Target, bacterial mannose-1-phosphate guanylyltransferase 1: MARRGDSQQVRQVVKQLRDAGRKEAVEHTTGYRPWGEYVVLSEGERHKIKRITVVPGQRLSLQMHYHRSEHWVVVRGTARVTIGDEVRFVHENESAFVPKSTKHRLENPGKIPLEIIEVQNGEYLEEDDIIRFEDIYGR

Starting antibody Fv, its heavy (H:) and light (L:) chains each numbered sequentially: VH: QVQLVQSGAEVKKPGSSVKVSCKASGYTFTDSFMHWVRQAPGQGLEWIGVINPYNGDAAYNQKFKGRATITADKSTSTAYMELSSLRSEDTAVYYCARPNETGGIITMILAVWGQGTLVTVSS VL: QIQLTQSPSSLSASVGDRVTITCSASSSIDVLYWYQQKPGKAPKAWIYKNSNLASGVPSRFSGSGSGTDYTLTISSLQPEDFATYYCQQNDVSDITFGGGTKVEIK

A model of the two together, with the target as the first chain:
């Protein structure tokens, strides 16, 4: 079950990214999806940090990762999250943890863009470590 | 050595079901996804679905939802794929496969394959 | 679902020829795999993550590409390379395979 609430470590990472932000030397990778977009803000051997933006009313597929865990911090809007069998709201400045091998979904039920910072940790952080349990967009 | 050994060939009538087994050895069965892929005679590869043997969660190609059931038995390190309401178009070799077999290098490519199980559907 | 279109569907070539096979995705992807399959055998992992050779794959094979367009190249075709080659993706949608490219001896 994902823990609710703020982690001081995650808040420090978010602050550092905002403060350090605009390095002219490196372009960030952006991925576009029907639900919105993500921007890779930082990555290393065992971590990847993304900003994910979800358009009002949209959601990501129910999905799972085998080799990574994820920590989500809501920085704008309110998320409806599914983690395992639990569905709950995660409000601005709150967080959720997604363990490895755990079904999860991120939804924006609101009317403004949902923005989260996602911190991935694990041995393998490539985009192909994904199982989808639904195909919302028919692609 | 990591091995996937499948059950033997089957001849089935239309409308019946088949259940193919895939016994894993040489690794901890619950540490890897198990995929099922089929190949009709003279045709390409078609993904059926996948199971997480740790918790039994399975996902399916939309084409097979409602007909395919993938399960795993942790006590015997065996995955199963059952396909119901068989048609002649389901005649194929059915493979189990898992990612990442080699050298401690993690990848999601299907690196270890079973030998295949021919299922023939004929009247 | 992402469609992977392989081209050509088959080709005939002589030992020593340079062979190039393409795989085009219906939408941009990040990670693509290649498999080699010989008649009557299960597929073998061949190239992972676009350009990395699987264990035991000869250096005459290479992979390249990004976005929607990917290639597998054999620099100097050998008798043991006559097989069918499949591309595969898993990073945007459910797992899909290309239709295959059969490489035959001329």
């Amino acid at each position: 079950m994902a823990r609710r609430g703020d982690s001081q470590q995650v808040r420090q990472v978010v602050k550092q990214l905002r403060d350090a932000g605009r390095k002219e030397a490196v372009e960030h990778t952006t991925g576009y999806r029907p639900w919105g977009e993500y921007v890779v803000l930082s990555e290393g051997e065992r971590h990847k940090i993304k900003r994910i933006t979800v358009v009002p009313g949209q959601r990501l597929s129910l999905q799972m990762h085998y080799h990574r865990s994820e920590h989500w911090v809501v920085v704008r809007g309110t998320a409806r999250v599914t983690i395992g069998d639990e569905v709950r709201f995660v409000h601005e400045n709150e967080s959720a943890f997604v363990p490895k091998s755990t079904k999860h979904r991120l939804e924006n039920p609101g009317k403004i863009p949902l923005e989260i910072i996602e911190v991935q940790n694990g041995e393998y952080l490539e985009e192909d470590d994904i199982i989808r349990f639904e195909d919302i967009y028919g692609r | 050595q990591v091995q996937l050994v499948q059950s033997g060939a089957e001849v089935k009538k239309p409308g019946s079901s088949v259940k193919v087994s895939c016994k894993a050895s040489g690794y901890t069965f619950t540490d890897s996804f198990m995929h099922w892929v089929r190949q009709a005679p003279g045709q390409g590869l078609e993904w059926i679905g996948v199971i997480n043997p740790y918790n039994g969660d399975a996902a399916y190609n939309q084409k097979f939802k409602g007909r395919a059931t993938i399960t795993a038995d942790k006590s015997t390190s065996t995955a199963y794929m059952e396909l119901s309401s068989l048609r002649s178009e389901d005649t194929a070799v059915y493979y189990c496969a898992r990612p990442n077999e080699t050298g401690g290098i993690i990848t999601m490519i299907l690196a270890v394959w079973g030998q295949g199980t021919l299922v023939t559907v004929s009247s | 679902q992402i469609q992977l279109t392989q081209s050509p569907s088959s080709l005939s070539a002589s030992v020593g020829d340079r062979v190039t096979i393409t795989c085009s995705a219906s939408s941009s992807i990040d990670v693509l795999y290649w498999y080699q399959q010989k008649p009557g055998k299960a597929p073998k992992a061949w190239i992972y993550k676009n350009s990395n050779l699987a264990s035991g794959v000869p250096s005459r094979f290479s992979g390249s590409g990004s976005g929607t367009d990917y290639t597998l190249t054999i620099s100097s075709l050998q008798p043991e390379d006559f097989a069918t080659y499949y591309c595969q993706q898993n990073d945007v949608s459910d797992i899909t395979f290309g239709g295959g490219t059969k490489v035959e001896i001329k």

Nothing here is measured: all structures and effects on binding are predictions.

## Candidate 1

How does H:I106A/H:M108G/L:D30S/L:S93G affect the thermodynamic favourability of binding?

Result: It is predicted to fall sharply. In the parent sequence, H:I106 rests against target H67, E123 and Y124, and H:M108 against Y124, D128 and D129. Shortening both plausibly strips packing from CDR-H3, but no reliable complex emerges to confirm this.

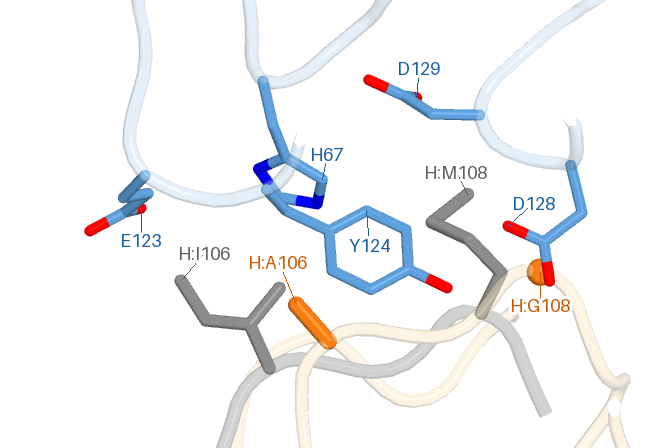
H:I106A/H:M108G near target H67, Y124 and D128, with old side chains gray, new ones orange and target residues blue. Only one of the repeated predictions is pictured each time, with dashes for its possible hydrogen bonds; the text counts only contacts that most of the models share.

## Candidate 2

What does H:D57Y/H:A59Q/H:M108P/L:N90D do to affinity?

Result: It greatly reduces predicted affinity, leaving the binding mode uncertain. All four original residues make contacts: H:D57 and H:A59 with target F133, H:M108 around target D128, and L:N90 with the backbone of target D128 and I130. Any of the mutations could be responsible.

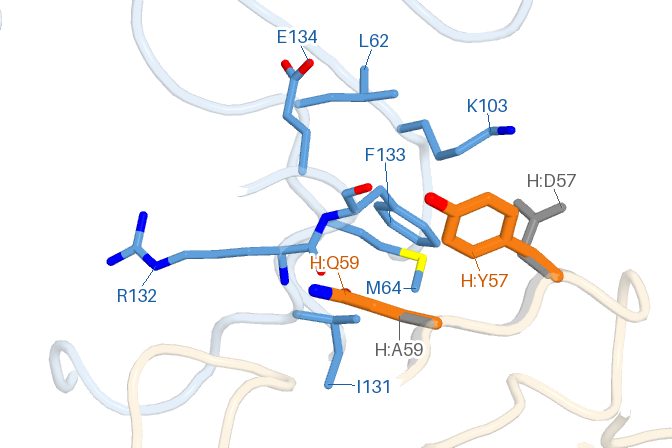
H:D57Y/H:A59Q overlaid on the parent's pose, near target K103 and F133.

## Candidate 3

Is the H:I106Q variant worse at binding than the parent sequence?

Result: No, they are predicted to be comparable, and the parent stays. Glutamine hydrogen-bonds to target H67 and E123, but both this position and H:M108 lose contact with target Y124. The gains and losses may cancel.

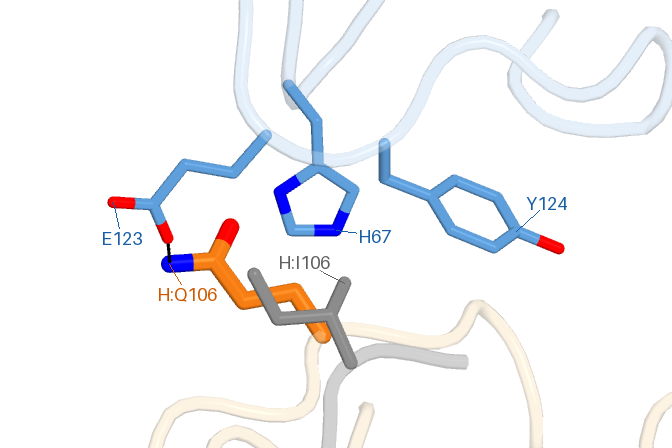
H:I106Q beside target H67, E123 and Y124.

## Candidate 4

How does the favourability of binding respond to H:A59L/L:V31N/L:K49E/L:D94L?

Result: It drops steeply in the model, with no dependable pose. L:K49E replaces a salt bridge to target E126 with a like charge, so repulsion is a reasonable suspect, though the other mutations may contribute.

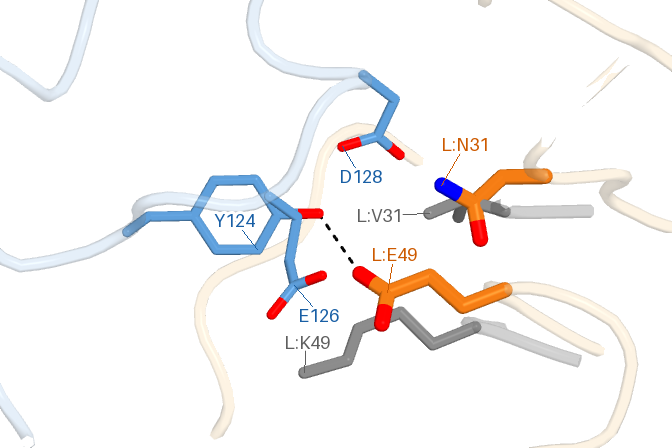
L:K49E/L:V31N near target Y124, E126 and D128.

## Candidate 5

What happens to affinity with H:A59I/H:M108K?

Result: Predicted affinity is much lower, and the antibody cannot be placed with confidence. Lysine might seem suited to target D128 and D129, but it may pack less well than methionine. Alternatively, isoleucine may crowd target F133.

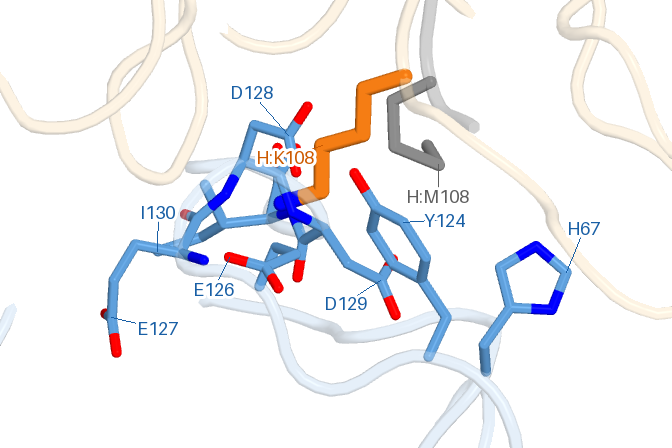
H:M108K overlaid on the parent's pose, near target Y124, D128 and D129.

## Candidate 6

Does H:A59E/H:I106V bind worse than the parent sequence?

Result: Yes, far worse by prediction, with no trustworthy structure. Valine only trims the side chain facing target H67, whereas glutamate brings bulk and charge to target F133. The latter seems likelier to hurt, but neither is isolated.

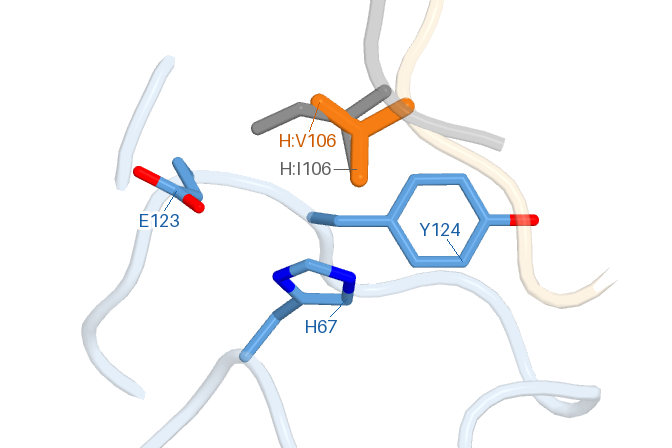
H:I106V beside target H67, E123 and Y124.

## Candidate 7

How is the favourability of binding affected by H:P99L?

Result: It is predicted to rise greatly, and this becomes the parent sequence. The CDR-H3 proline has no lasting target contact, while leucine lies against target Y66. H:T107 also gains a backbone hydrogen bond to target H67, although H:S32 loses one to target Y66. Covering the aromatic ring probably helps, and removing proline may let the loop settle differently.

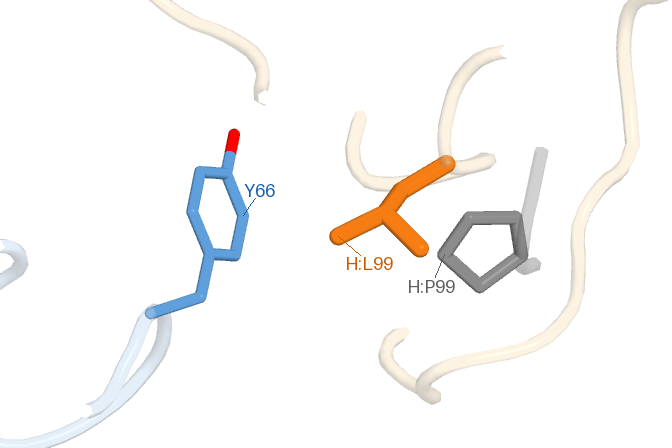
H:P99L beside target Y66.

## Candidate 8

What does H:S32W/H:F33Y/L:V31R/L:N90R do to affinity?

Result: It cuts computed affinity sharply. H:W32 and H:Y33 both hydrogen-bond to target Y66, and L:R31 forms a salt bridge with target E126. However, H:L99 loses target Y66 and H:T107 loses target H67, suggesting that the larger residues displace more valuable contacts.

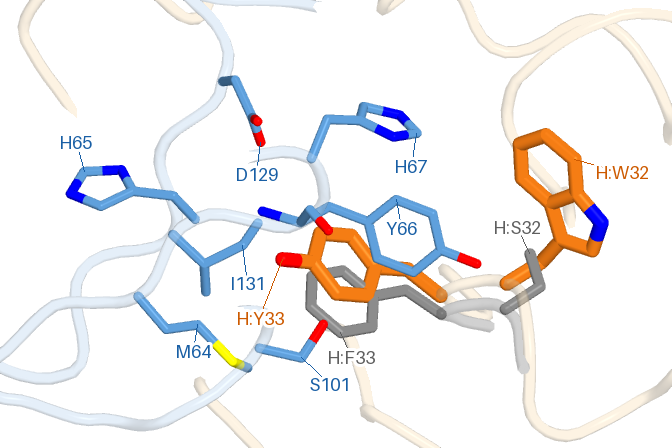
H:F33Y/H:S32W near target M64, Y66 and I131.

## Candidate 9

Is H:I106A/L:I95F a weaker binder than the parent sequence?

Result: No, it is predicted to be better, and both mutations carry forward. Alanine still meets target H67 and E123 and adds Y124, so a long side chain seems unnecessary here. L:F95 only grazes target I131, and some contacts elsewhere disappear. The contacts do not clearly explain the gain.

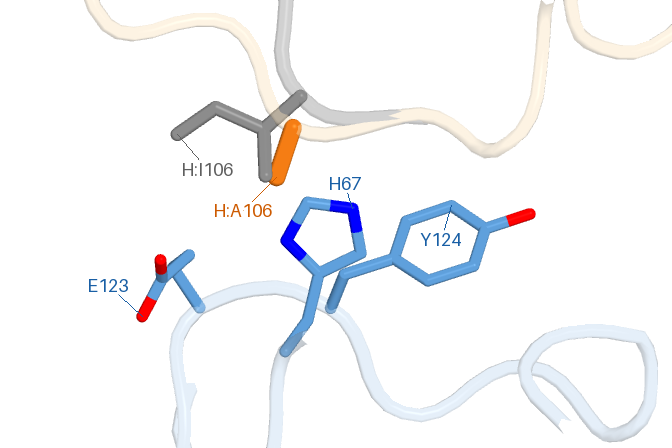
H:I106A beside target H67, E123 and Y124.

## Candidate 10

How does L:V31Y/L:F95G change the favourability of binding?

Result: It goes down in the prediction. Tyrosine adds a hydrogen bond to target E126, while glycine removes the ring near target I131. That ring may matter more than its faint contact suggests, or tyrosine may fit poorly.

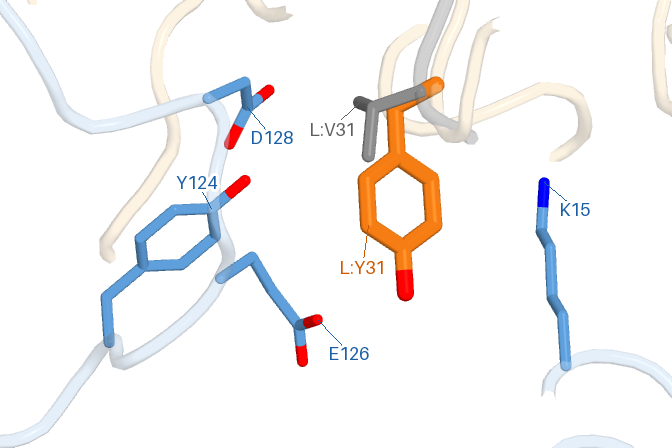
L:V31Y near target E126 and D128, with the parent overlaid on the new pose.

## Candidate 11

What is the effect of H:E101D/H:T102I/H:M108G/L:D91N on affinity?

Result: Modelled affinity falls greatly, and no convincing pose is found. Of the residues replaced, only H:M108 is firmly engaged, so losing its packing with target Y124, D128 and D129 is the likeliest cause.

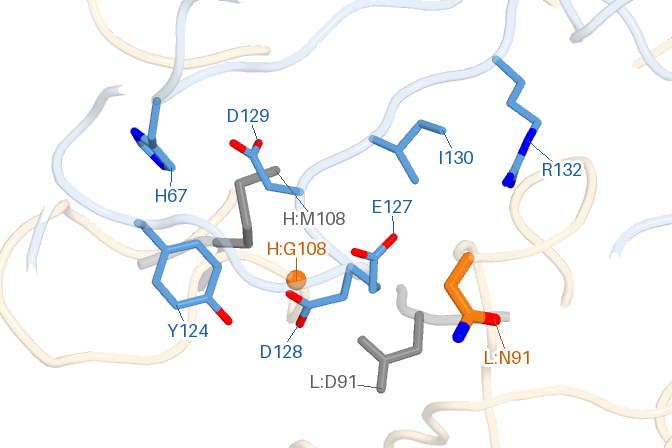
L:D91N/H:M108G near target Y124, D128 and R132.

## Candidate 12

Is the H:A59M variant worse at binding than the parent sequence?

Result: Yes, it is predicted to be far worse. Methionine reaches target I131 and R132 as well as F133, but H:F33 loses target I131 and H:N52 loses target M64. Extra bulk appears to disturb neighbouring packing, consistent with every earlier candidate that enlarges H:A59.

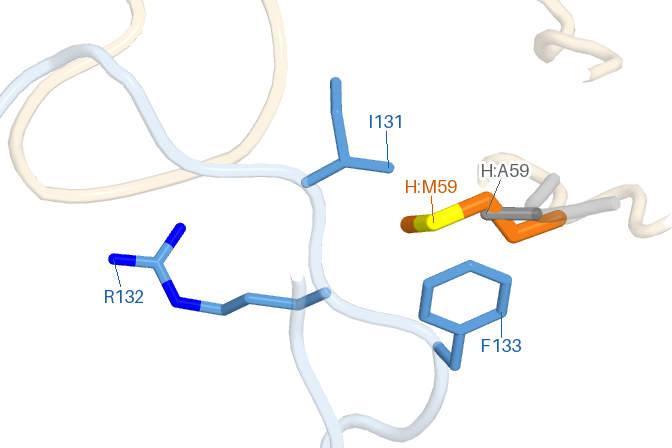
H:A59M beside target I131, R132 and F133.

## Candidate 13

How is the favourability of binding affected by H:S32R/H:E101D/H:T107I/L:S93T?

Result: A large decline is predicted. H:I107 touches target Y124 but lacks the backbone hydrogen bond to target H67. H:F33 also loses target I131, and H:N52 loses target M64 and S101. New light-chain bonds to target R132 apparently cannot compensate.

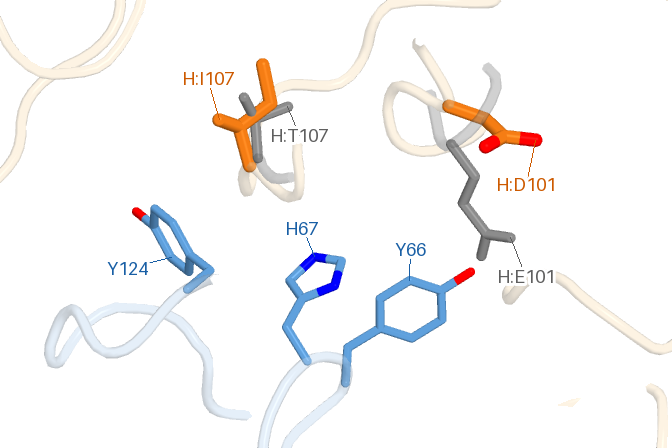
H:T107I/H:E101D near target Y66, H67 and Y124.

## Candidate 14

What does H:E101R/H:G103N/L:D91N/L:S93G do to affinity?

Result: It raises predicted affinity and becomes the parent sequence. H:R101 forms a salt bridge with target E123, neutral L:N91 settles against target D128, and the L:G93 backbone hydrogen-bonds to target R132. L:F95 now packs against target I131, while H:N103 makes no lasting contact. A better charge match to this acidic stretch is plausible, though no single mutation can be credited.

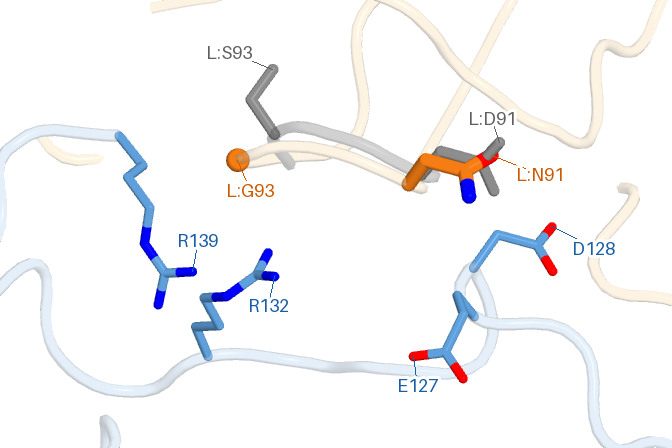
L:D91N/L:S93G near target E127, D128, R132 and R139.

## Candidate 15

Does H:F33K bind worse than the parent sequence?

Result: Yes, far worse in the model, with no reliable pose. Phenylalanine sits among target M64, Y66, S101 and I131. A flexible, charged lysine probably cannot replace its ring in this largely nonpolar patch.

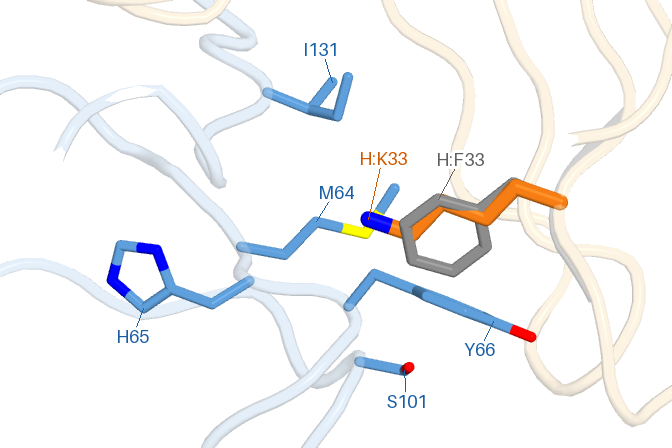
H:F33K overlaid on the parent's pose, near target M64, Y66 and I131.

## What the target wants

The best design is candidate 14: VH: QVQLVQSGAEVKKPGSSVKVSCKASGYTFTDSFMHWVRQAPGQGLEWIGVINPYNGDAAYNQKFKGRATITADKSTSTAYMELSSLRSEDTAVYYCARLNRTNGIATMILAVWGQGTLVTVSS VL: QIQLTQSPSSLSASVGDRVTITCSASSSIDVLYWYQQKPGKAPKAWIYKNSNLASGVPSRFSGSGSGTDYTLTISSLQPEDFATYYCQQNNVGDFTFGGGTKVEIK

It carries H:P99L/H:E101R/H:G103N/H:I106A/L:D91N/L:S93G/L:I95F and is predicted to bind far better than the start, with a confidently modelled interface.

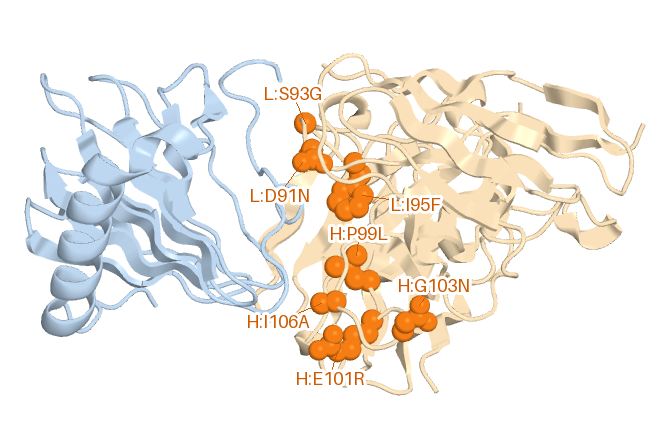
The final complex, with the target pale blue, the binder pale orange and side chains that differ from the start as orange spheres.

The predictions favour nonpolar cover for target M64, Y66 and I131, supplied by H:F33, H:V50, L:F95 and H:L99, the only improvement traced to one mutation. They also favour a small alanine at H:59 beside target F133, and methionine at H:108 against target Y124, D128 and D129. H:106 is more permissive, accommodating isoleucine, glutamine or alanine.

Along the target's acidic loop, the preferred design pairs H:R101 with E123 and L:K49 with E126, and surrounds D128 with neutral polar L:Y33, L:N90 and L:N91. Backbone hydrogen bonds tie H:D31, H:T107 and L:G93 to target Y66, H67 and R132, respectively.

The predictions argue against enlarging H:A59 or putting lysine at H:33 and, less directly, against replacing H:M108 or reversing the charge of L:K49. Bulky residues that add contacts while dislodging existing packing fare poorly.